Researcher: The target is a PqqD family peptide modification chaperone from Actinomycetota: MKTADDRAVEWVDDEAVVLNPETGDLHYLNAQAAIVYALILEHGYEGGLAEARRMFGAEKGFEGQLAELLADMVERGLLVDG

The starting nanobody, numbered sequentially like the target, is: QVQLQESGGGLVQAGGSLRLSCAASGSTSSINAMGWYRQAPGKEREFVAGIFRSGGTFYADSVKGRFTISRDNDTVYLQMNSLKPEDTAVYYCAADESLYIVSVSSFDYWGQGTQVTVSS

Predicted starting complex, target first:
């Protein structure tokens, strides 16, 4: 898994807006999504997830929430095979 | 399930203001984002404004600075100022259950629409 290429990201406070220039679609990411996306952009998929788990992994239900978020990112084309 | 009911549409002169309301009912605890779309005759439906449950807001460029979206529990409002004839459209309330990411191209639930007409 990797972040999709050619996405424009704007950070608004602790949230983000991601533009897909190929489709013209806009994706609004809440604070939880935005920080996970940023970590993956910076560290790659495996490194970003490791960092997210280090920062938040003790929180109840974190792994379930992370799985939902990653699936959502794949569905919306923010994460792709690679 | 979720039902959305818009109100507040009507006829207004250019430069005027109008406030739309949208009440959500039903299984509303699953709603994490609400927003407004509009469709003018002969044009494609376009996104206007959205708001996350957390309070984050986002706007189409064409309305930025003139329209304000706000939320009080399960009711969302669209304050429309400095209205132009180009704002004439049917305005649709929409709601989305996605917890983390909302895509402008797809919301889960839609209202029936309310007509806004801006005369010159």

Modeller: All structures and outcomes here are computed, and none is confirmed by experiment.

Researcher: With the starting design as the reference, does S54N/S103A/V104E improve the fit?

Modeller: No, predicted binding is far worse, with no reliable pose. In the reference's CDR3, Ser103 hydrogen-bonds to target His27 and Arg76, while Val104 rests against target Leu26 and pairs backbones with it. Alanine lacks the hydroxyl, and glutamate would bring charge to a greasy contact. Ser54, in CDR2, only grazes target Glu15.

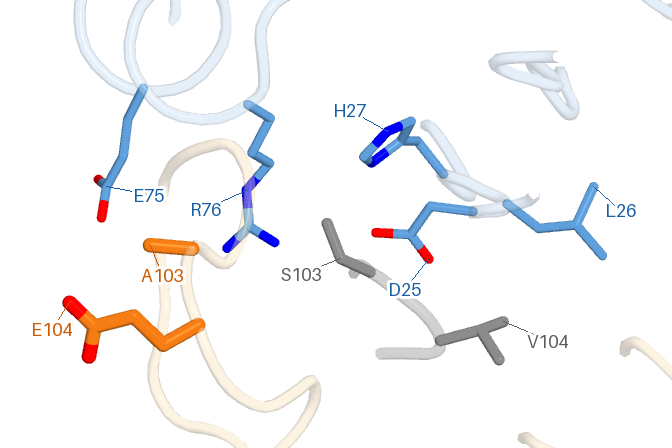
S103A and V104E laid onto the earlier pose near target Leu26, His27 and Arg76, with old side chains gray, new ones orange and target residues blue. The close-ups each come from a single predicted structure, whose polar contacts are dashed; only those that persist from model to model count as bonds in the text.

Researcher: Is S98N/Y100Q an upgrade over the reference?

Modeller: No, it's a large predicted downgrade, without a credible pose. In CDR3, Ser98 hydrogen-bonds to target Arg76, and Tyr100 lies against target Asn30, Gln32, Glu68 and Leu69. Glutamine probably cannot replace that broad ring, though asparagine may share the blame.

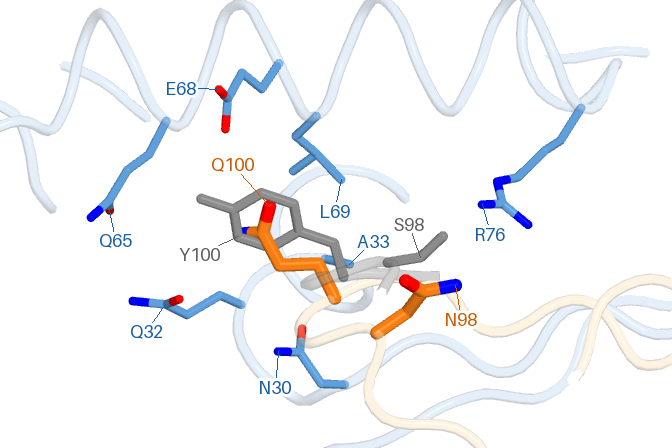
Y100Q and S98N near target Asn30, Gln32, Glu68, Leu69 and Arg76.

Researcher: Would binding suffer with S54R/S105D?

Modeller: Yes, it is predicted to suffer. Ser105 in CDR3 hydrogen-bonds to target Asp25, whereas neither Asp105 nor Arg54 holds a lasting contact. Binder Val104 also loses its backbone bond to Asp25, and binder Phe52 leaves target Leu29. Repulsion between the aspartates is a plausible cause.

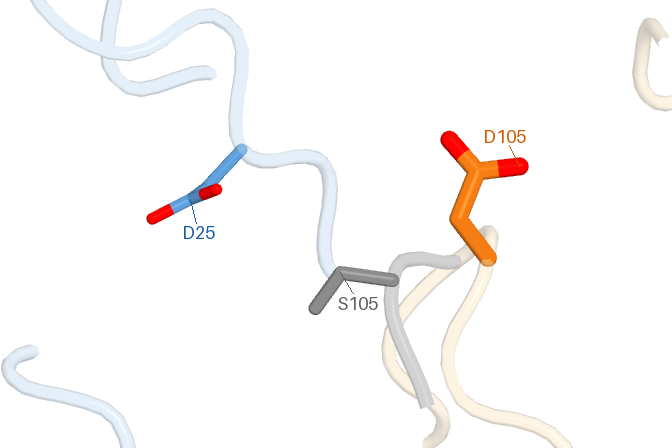
S105D with target Asp25.

Researcher: Does D96E/S103R/S105A improve complementarity?

Modeller: No, modelled binding worsens sharply and the pose is uncertain. Both serines lose hydroxyls that can bond to the target, and Arg103 would bring positive charge near target Arg76. Asp96 in CDR3 only brushes that arginine, so its role is unclear.

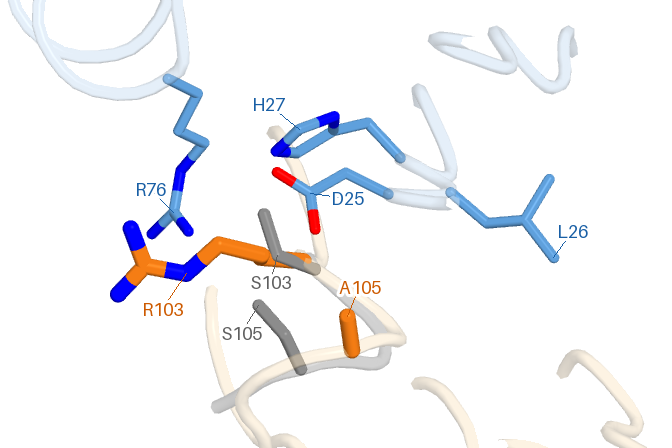
S103R and S105A near target Asp25, His27 and Arg76.

Researcher: Is S54R/G56F a step up?

Modeller: No, the prediction is a sideways move. Both CDR2 positions previously just skim target Glu15. Now Arg54 forms salt bridges with target Asp14 and Glu15, and Phe56 covers target Val12 and Tyr28. However, binder Phe52 loses target Leu29 and Asn30, and binder Phe58 shifts from Tyr28 to target Leu26. Gains and losses may cancel, and the reference stays.

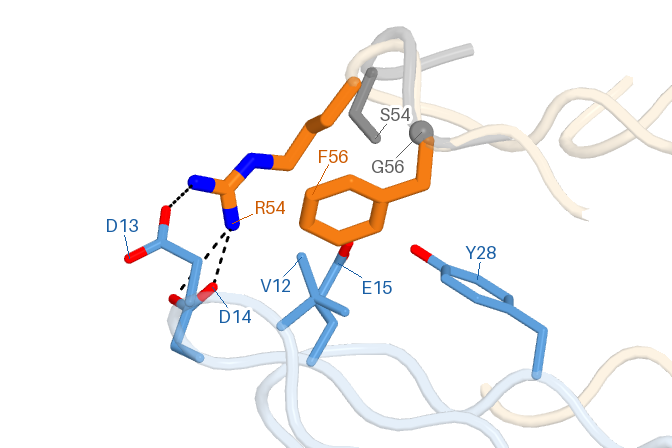
S54R and G56F near target Val12, Asp14, Glu15 and Tyr28, with the old binder laid onto the new pose.

Researcher: Would F52Y/Y100D hurt binding?

Modeller: Yes, badly in the prediction, which finds no dependable pose. Phe52 in CDR2 sits against target Tyr28, Leu29 and Asn30, where an added hydroxyl may not fit. Asp100 would replace a ring with negative charge near target Glu68.

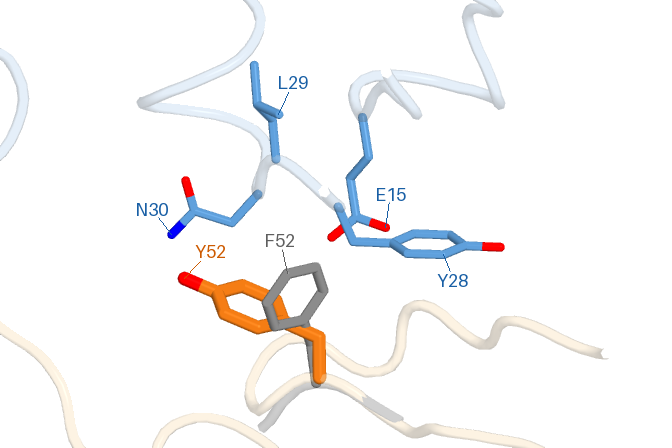
F52Y laid onto the earlier pose near target Tyr28, Leu29 and Asn30.

Researcher: Does G56S/F58I/S98Y give a better interface?

Modeller: No, expected binding falls steeply, with no trustworthy pose. Isoleucine removes the Phe58 ring that meets target Tyr28, and tyrosine may be too long to reproduce Ser98's bond to target Arg76. Gly56 has little contact to lose.

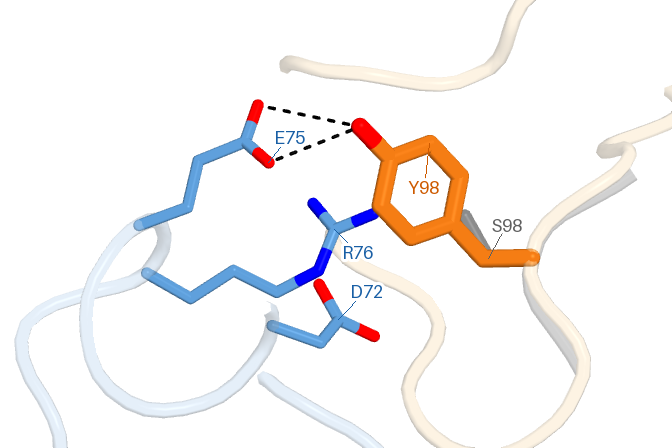
S98Y near target Asp72, Glu75 and Arg76.

Researcher: Is Y100D/V102F/V104L an upgrade?

Modeller: No, it's a major computed downgrade, and the pose is unreliable. The reference's Tyr100, Val102 and Val104 pair backbones with target Asn30, Tyr28 and Leu26 respectively, like an added strand. Valine favors that extended shape, so replacing it might disturb the pairing, but Y100D could be enough alone.

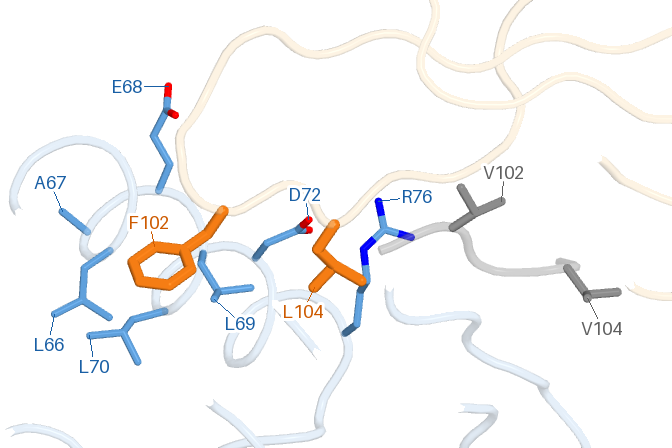
V102F and V104L laid onto the earlier pose, with target Glu68, Leu69, Asp72 and Arg76.

Researcher: Would binding suffer with G56N/F58L/Y100F?

Modeller: Yes, the predicted loss is large, with no convincing pose. Leu58 gives up the ring against target Tyr28, and Asn56 adds a polar group near target Glu15. Phe100 keeps its ring, and the lost hydroxyl has no identified bond, so the contacts don't settle the cause.

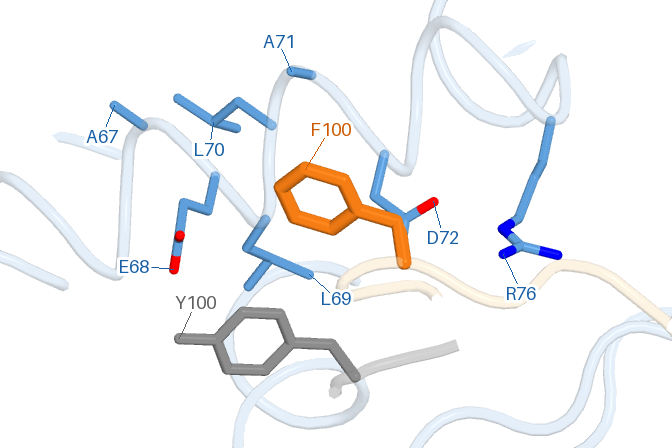
Y100F laid onto the earlier pose near target Glu68, Leu69 and Asp72.

Researcher: Does S98G/S103Y improve the fit?

Modeller: No, computed binding is much worse and the placement doubtful. Both serines hydrogen-bond to target Arg76. Glycine has no side chain to offer, and tyrosine probably crowds the space by target His27.

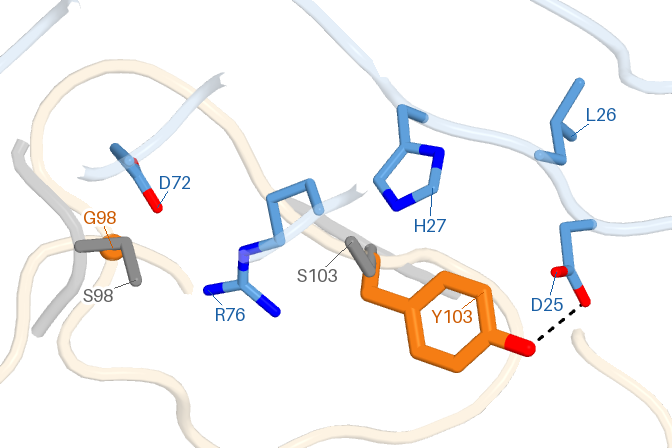
S103Y and S98G near target His27, Asp72 and Arg76.

Researcher: Is G56F/F58Y an upgrade over the reference?

Modeller: Yes, it's a predicted upgrade and becomes the reference. Where glycine offers almost nothing, Phe56 covers target Val12, Val17 and Tyr28. Position 58 moves from Tyr28 to target Val17 and Leu26, and binder Val102 now leans on Tyr28. Burying this hydrophobic strand surface seems to outweigh Phe52 losing target Leu29 and Asn30, and Tyr100 losing its side contact with Asn30. G56F gives no net gain alongside S54R, so the credit stays with the pair.

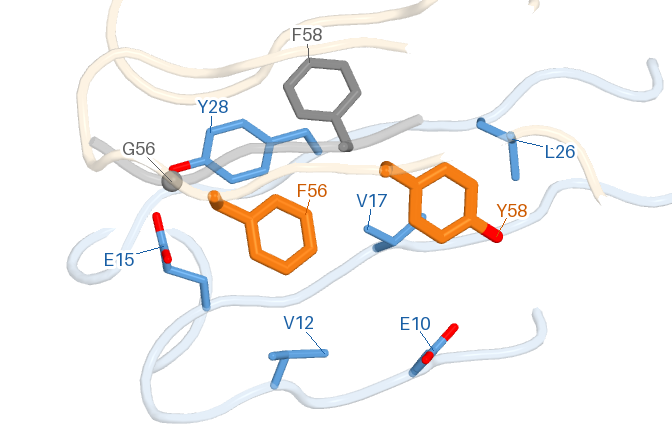
F58Y and G56F near target Val12, Val17, Leu26 and Tyr28.

Researcher: Would S54R/L99E/S105D weaken binding?

Modeller: Yes, it is expected to weaken. In the new reference, Ser54 hydrogen-bonds to target Glu15 and Tyr28, but Arg54 finds no stable partner. Glu99 in CDR3 keeps leucine's backbone bond to target Asn30. Asp105 trades hydrogen bonds to target Asp25 for a like charge beside it, again suggesting repulsion. Binder Ile101 gains target Leu78, apparently too little to compensate.

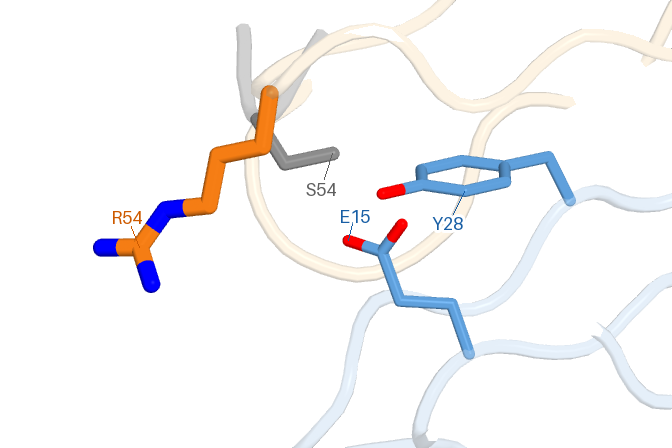
S54R with target Glu15 and Tyr28.

Researcher: Does F56Q/S103Y/S106R improve complementarity?

Modeller: No, predicted binding drops heavily, leaving no clear pose. Gln56 removes the ring over target Val12, Val17 and Tyr28, and Tyr103 again replaces a small bonding serine. Ser106 in CDR3 sits just within reach of target Arg76, which could repel another arginine.

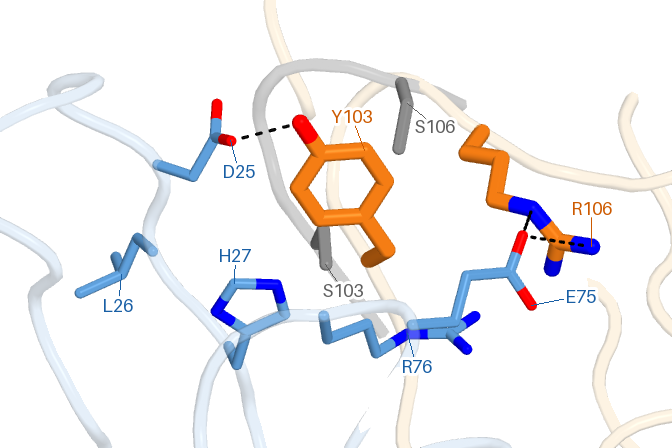
S103Y and S106R near target His27, Glu75 and Arg76.

Researcher: Is Y58F/Y100L/V102T a step up?

Modeller: No, it's a big modelled step down, with the pose unresolved. Y58F undoes part of the earlier successful pair. Leu100 offers less surface to target Gln32, Glu68 and Leu69, and Thr102 makes a contact with target Tyr28 more polar. Any of these might matter.

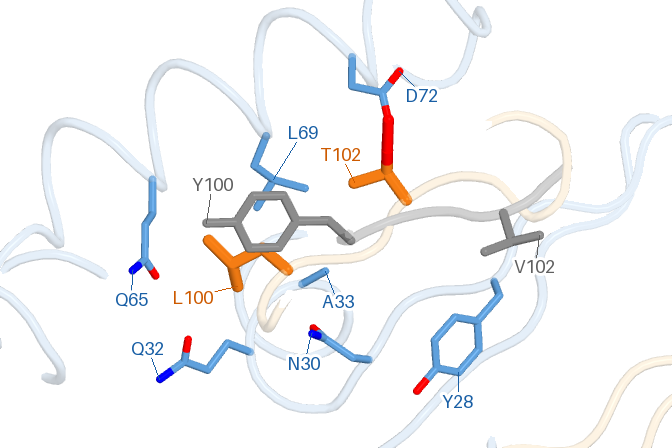
Y100L and V102T near target Tyr28, Asn30, Gln32 and Leu69.

Researcher: Would binding suffer with L99F/Y100F/S105R?

Modeller: Yes, severely by prediction, and no firm pose emerges. Leu99 bonds to target Asn30 through its backbone, and Phe100 keeps a ring, so the contacts explain little there. Arg105 could complement target Asp25 in charge, but may be too long to replace serine's close hydrogen bond.

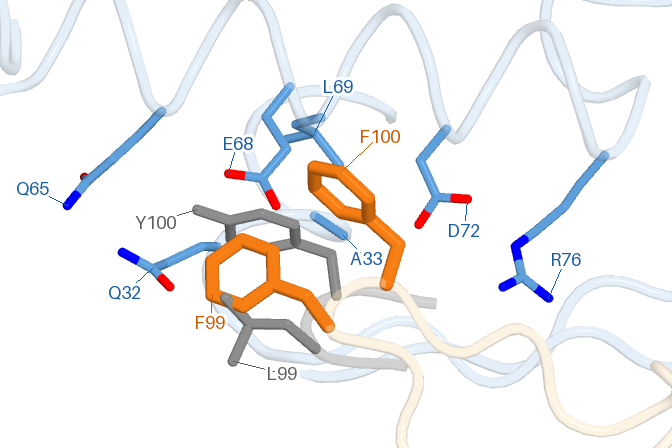
Y100F and L99F laid onto the earlier pose near target Gln32, Glu68 and Leu69.

Researcher: Does Y100R/S105T improve the interface?

Modeller: No, expected binding is far poorer, without a believable pose. Arginine might suit target Glu68, but sacrifices the ring against target Gln32 and Leu69. Threonine keeps a hydroxyl for target Asp25 while adding a branch. Every variant replacing Tyr100 fares poorly, though always with other changes present.

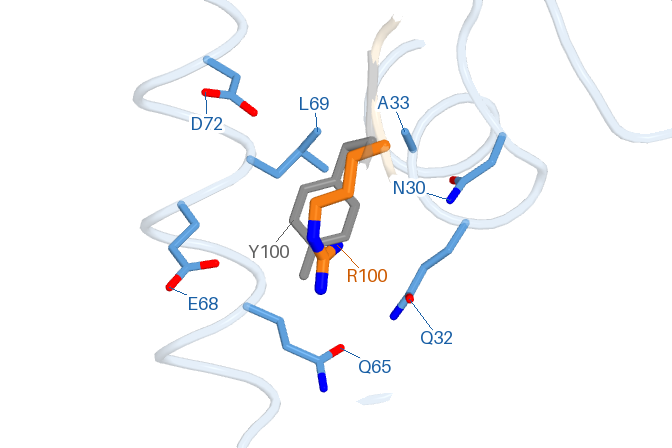
Y100R near target Gln32, Glu68, Leu69 and Asp72.

Researcher: Is S54R/E97L/L99E an upgrade?

Modeller: Yes, it's a large predicted upgrade and the new reference. Arg54 exchanges serine's hydrogen bonds for salt bridges with target Asp14 and Glu15, and lies along target Val12 and Asp13. Binder Arg53 also pairs with Glu15, and Phe52 reaches target Leu26. Some packing goes: Tyr58 with target Val17, Ile101 with target Asp72, and Val102 with target Tyr28.

Position 97 in CDR3 has no persistent contact before or after, and Glu99 keeps the backbone bond to target Asn30. The acidic loop plausibly rewards positive charge, but only in context, since S54R/L99E fares worse when accompanied by S105D instead of E97L.

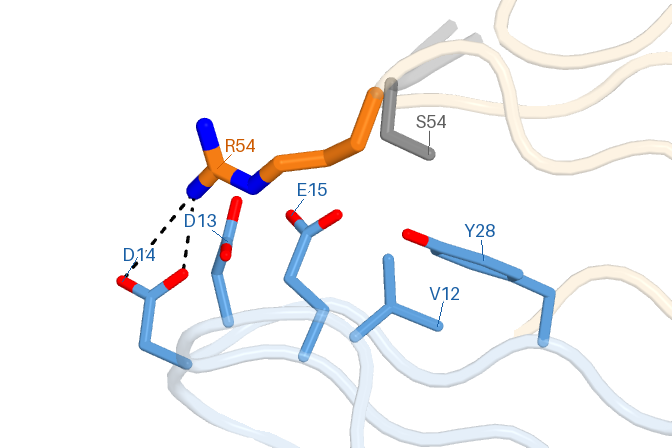
S54R near target Val12, Asp13, Asp14 and Glu15, with the old binder laid onto the new pose.

Researcher: Would R54Q/E99L cost binding?

Modeller: Yes, the computed cost is large. Neutral Gln54 loses the salt bridges and only grazes target Asp14 and Glu15, while Leu99 retains the bond to target Asn30. That points toward Arg54 mattering here, although this round doesn't isolate it.

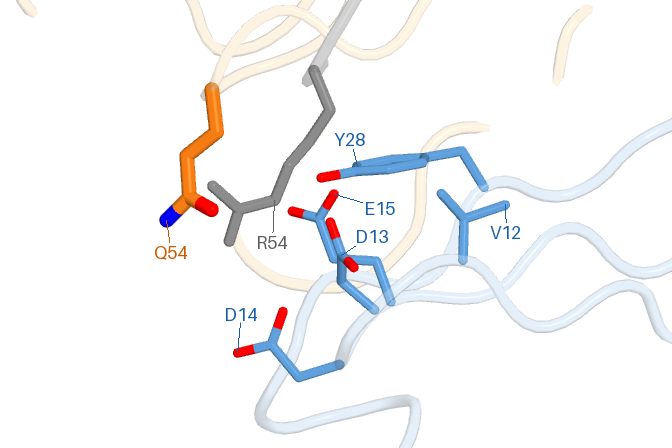
R54Q near target Asp13, Asp14 and Glu15.

Researcher: Does V102E/S103W improve the fit?

Modeller: No, predicted binding worsens greatly, with no secure pose. Glutamate puts charge into the stretch paired with target Tyr28, and tryptophan probably cannot fit where serine bonds to target His27 and Arg76.

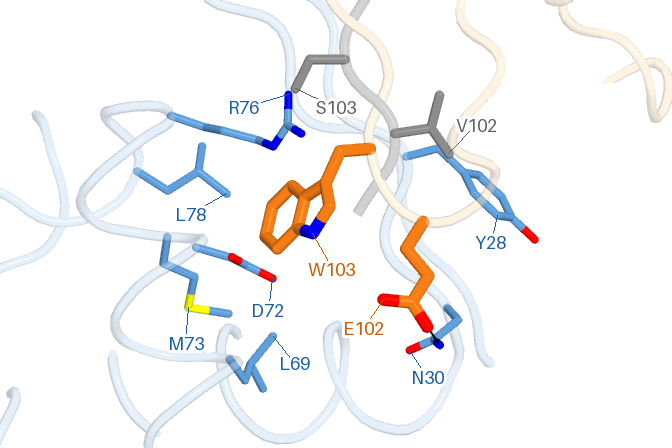
S103W and V102E near target Tyr28, Leu29, Met73 and Arg76.

Researcher: Which design is best overall?

Modeller: The one carrying S54R/G56F/F58Y/E97L/L99E, with a confident modelled interface and far better predicted binding than the start: QVQLQESGGGLVQAGGSLRLSCAASGSTSSINAMGWYRQAPGKEREFVAGIFRRGFTYYADSVKGRFTISRDNDTVYLQMNSLKPEDTAVYYCAADLSEYIVSVSSFDYWGQGTQVTVSS

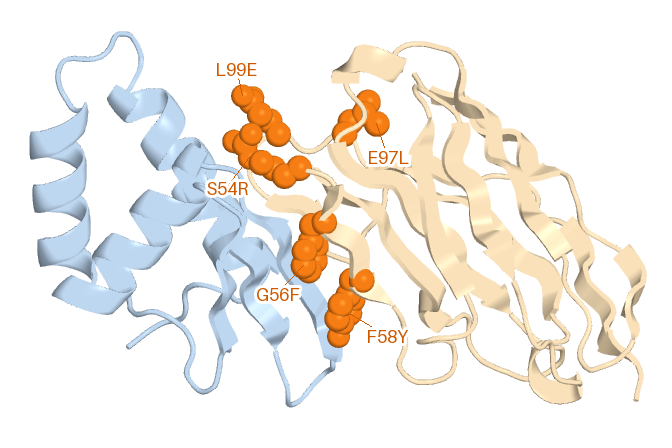
The whole final complex, with the target pale blue, the binder pale orange and side chains that differ from the start as orange spheres.

Researcher: What does this target want from a binder?

Modeller: The predictions favor an extended CDR3 pairing with the target's Leu26 to Asn30 stretch through Tyr100, Val102 and Val104. Tyr100 also covers target Gln32, Glu68 and Leu69, while hydrophobic Ile101 nestles among target Leu29, Leu69, Met73 and Leu78. Small hydroxyl side chains suit binder positions 98, 103 and 106 by target Arg76, and 105 by target Asp25.

In CDR2, they favor rings at 52, 56 and 58 over the target's Val12, Val17, Leu26 and Tyr28 patch, with arginines at 53 and 54 facing its acidic Asp14 and Glu15. They disfavor negative charge at 105, bulk at 103, and replacing Tyr100 or the paired valines. Because changes always come in groups, each single-position preference remains an inference.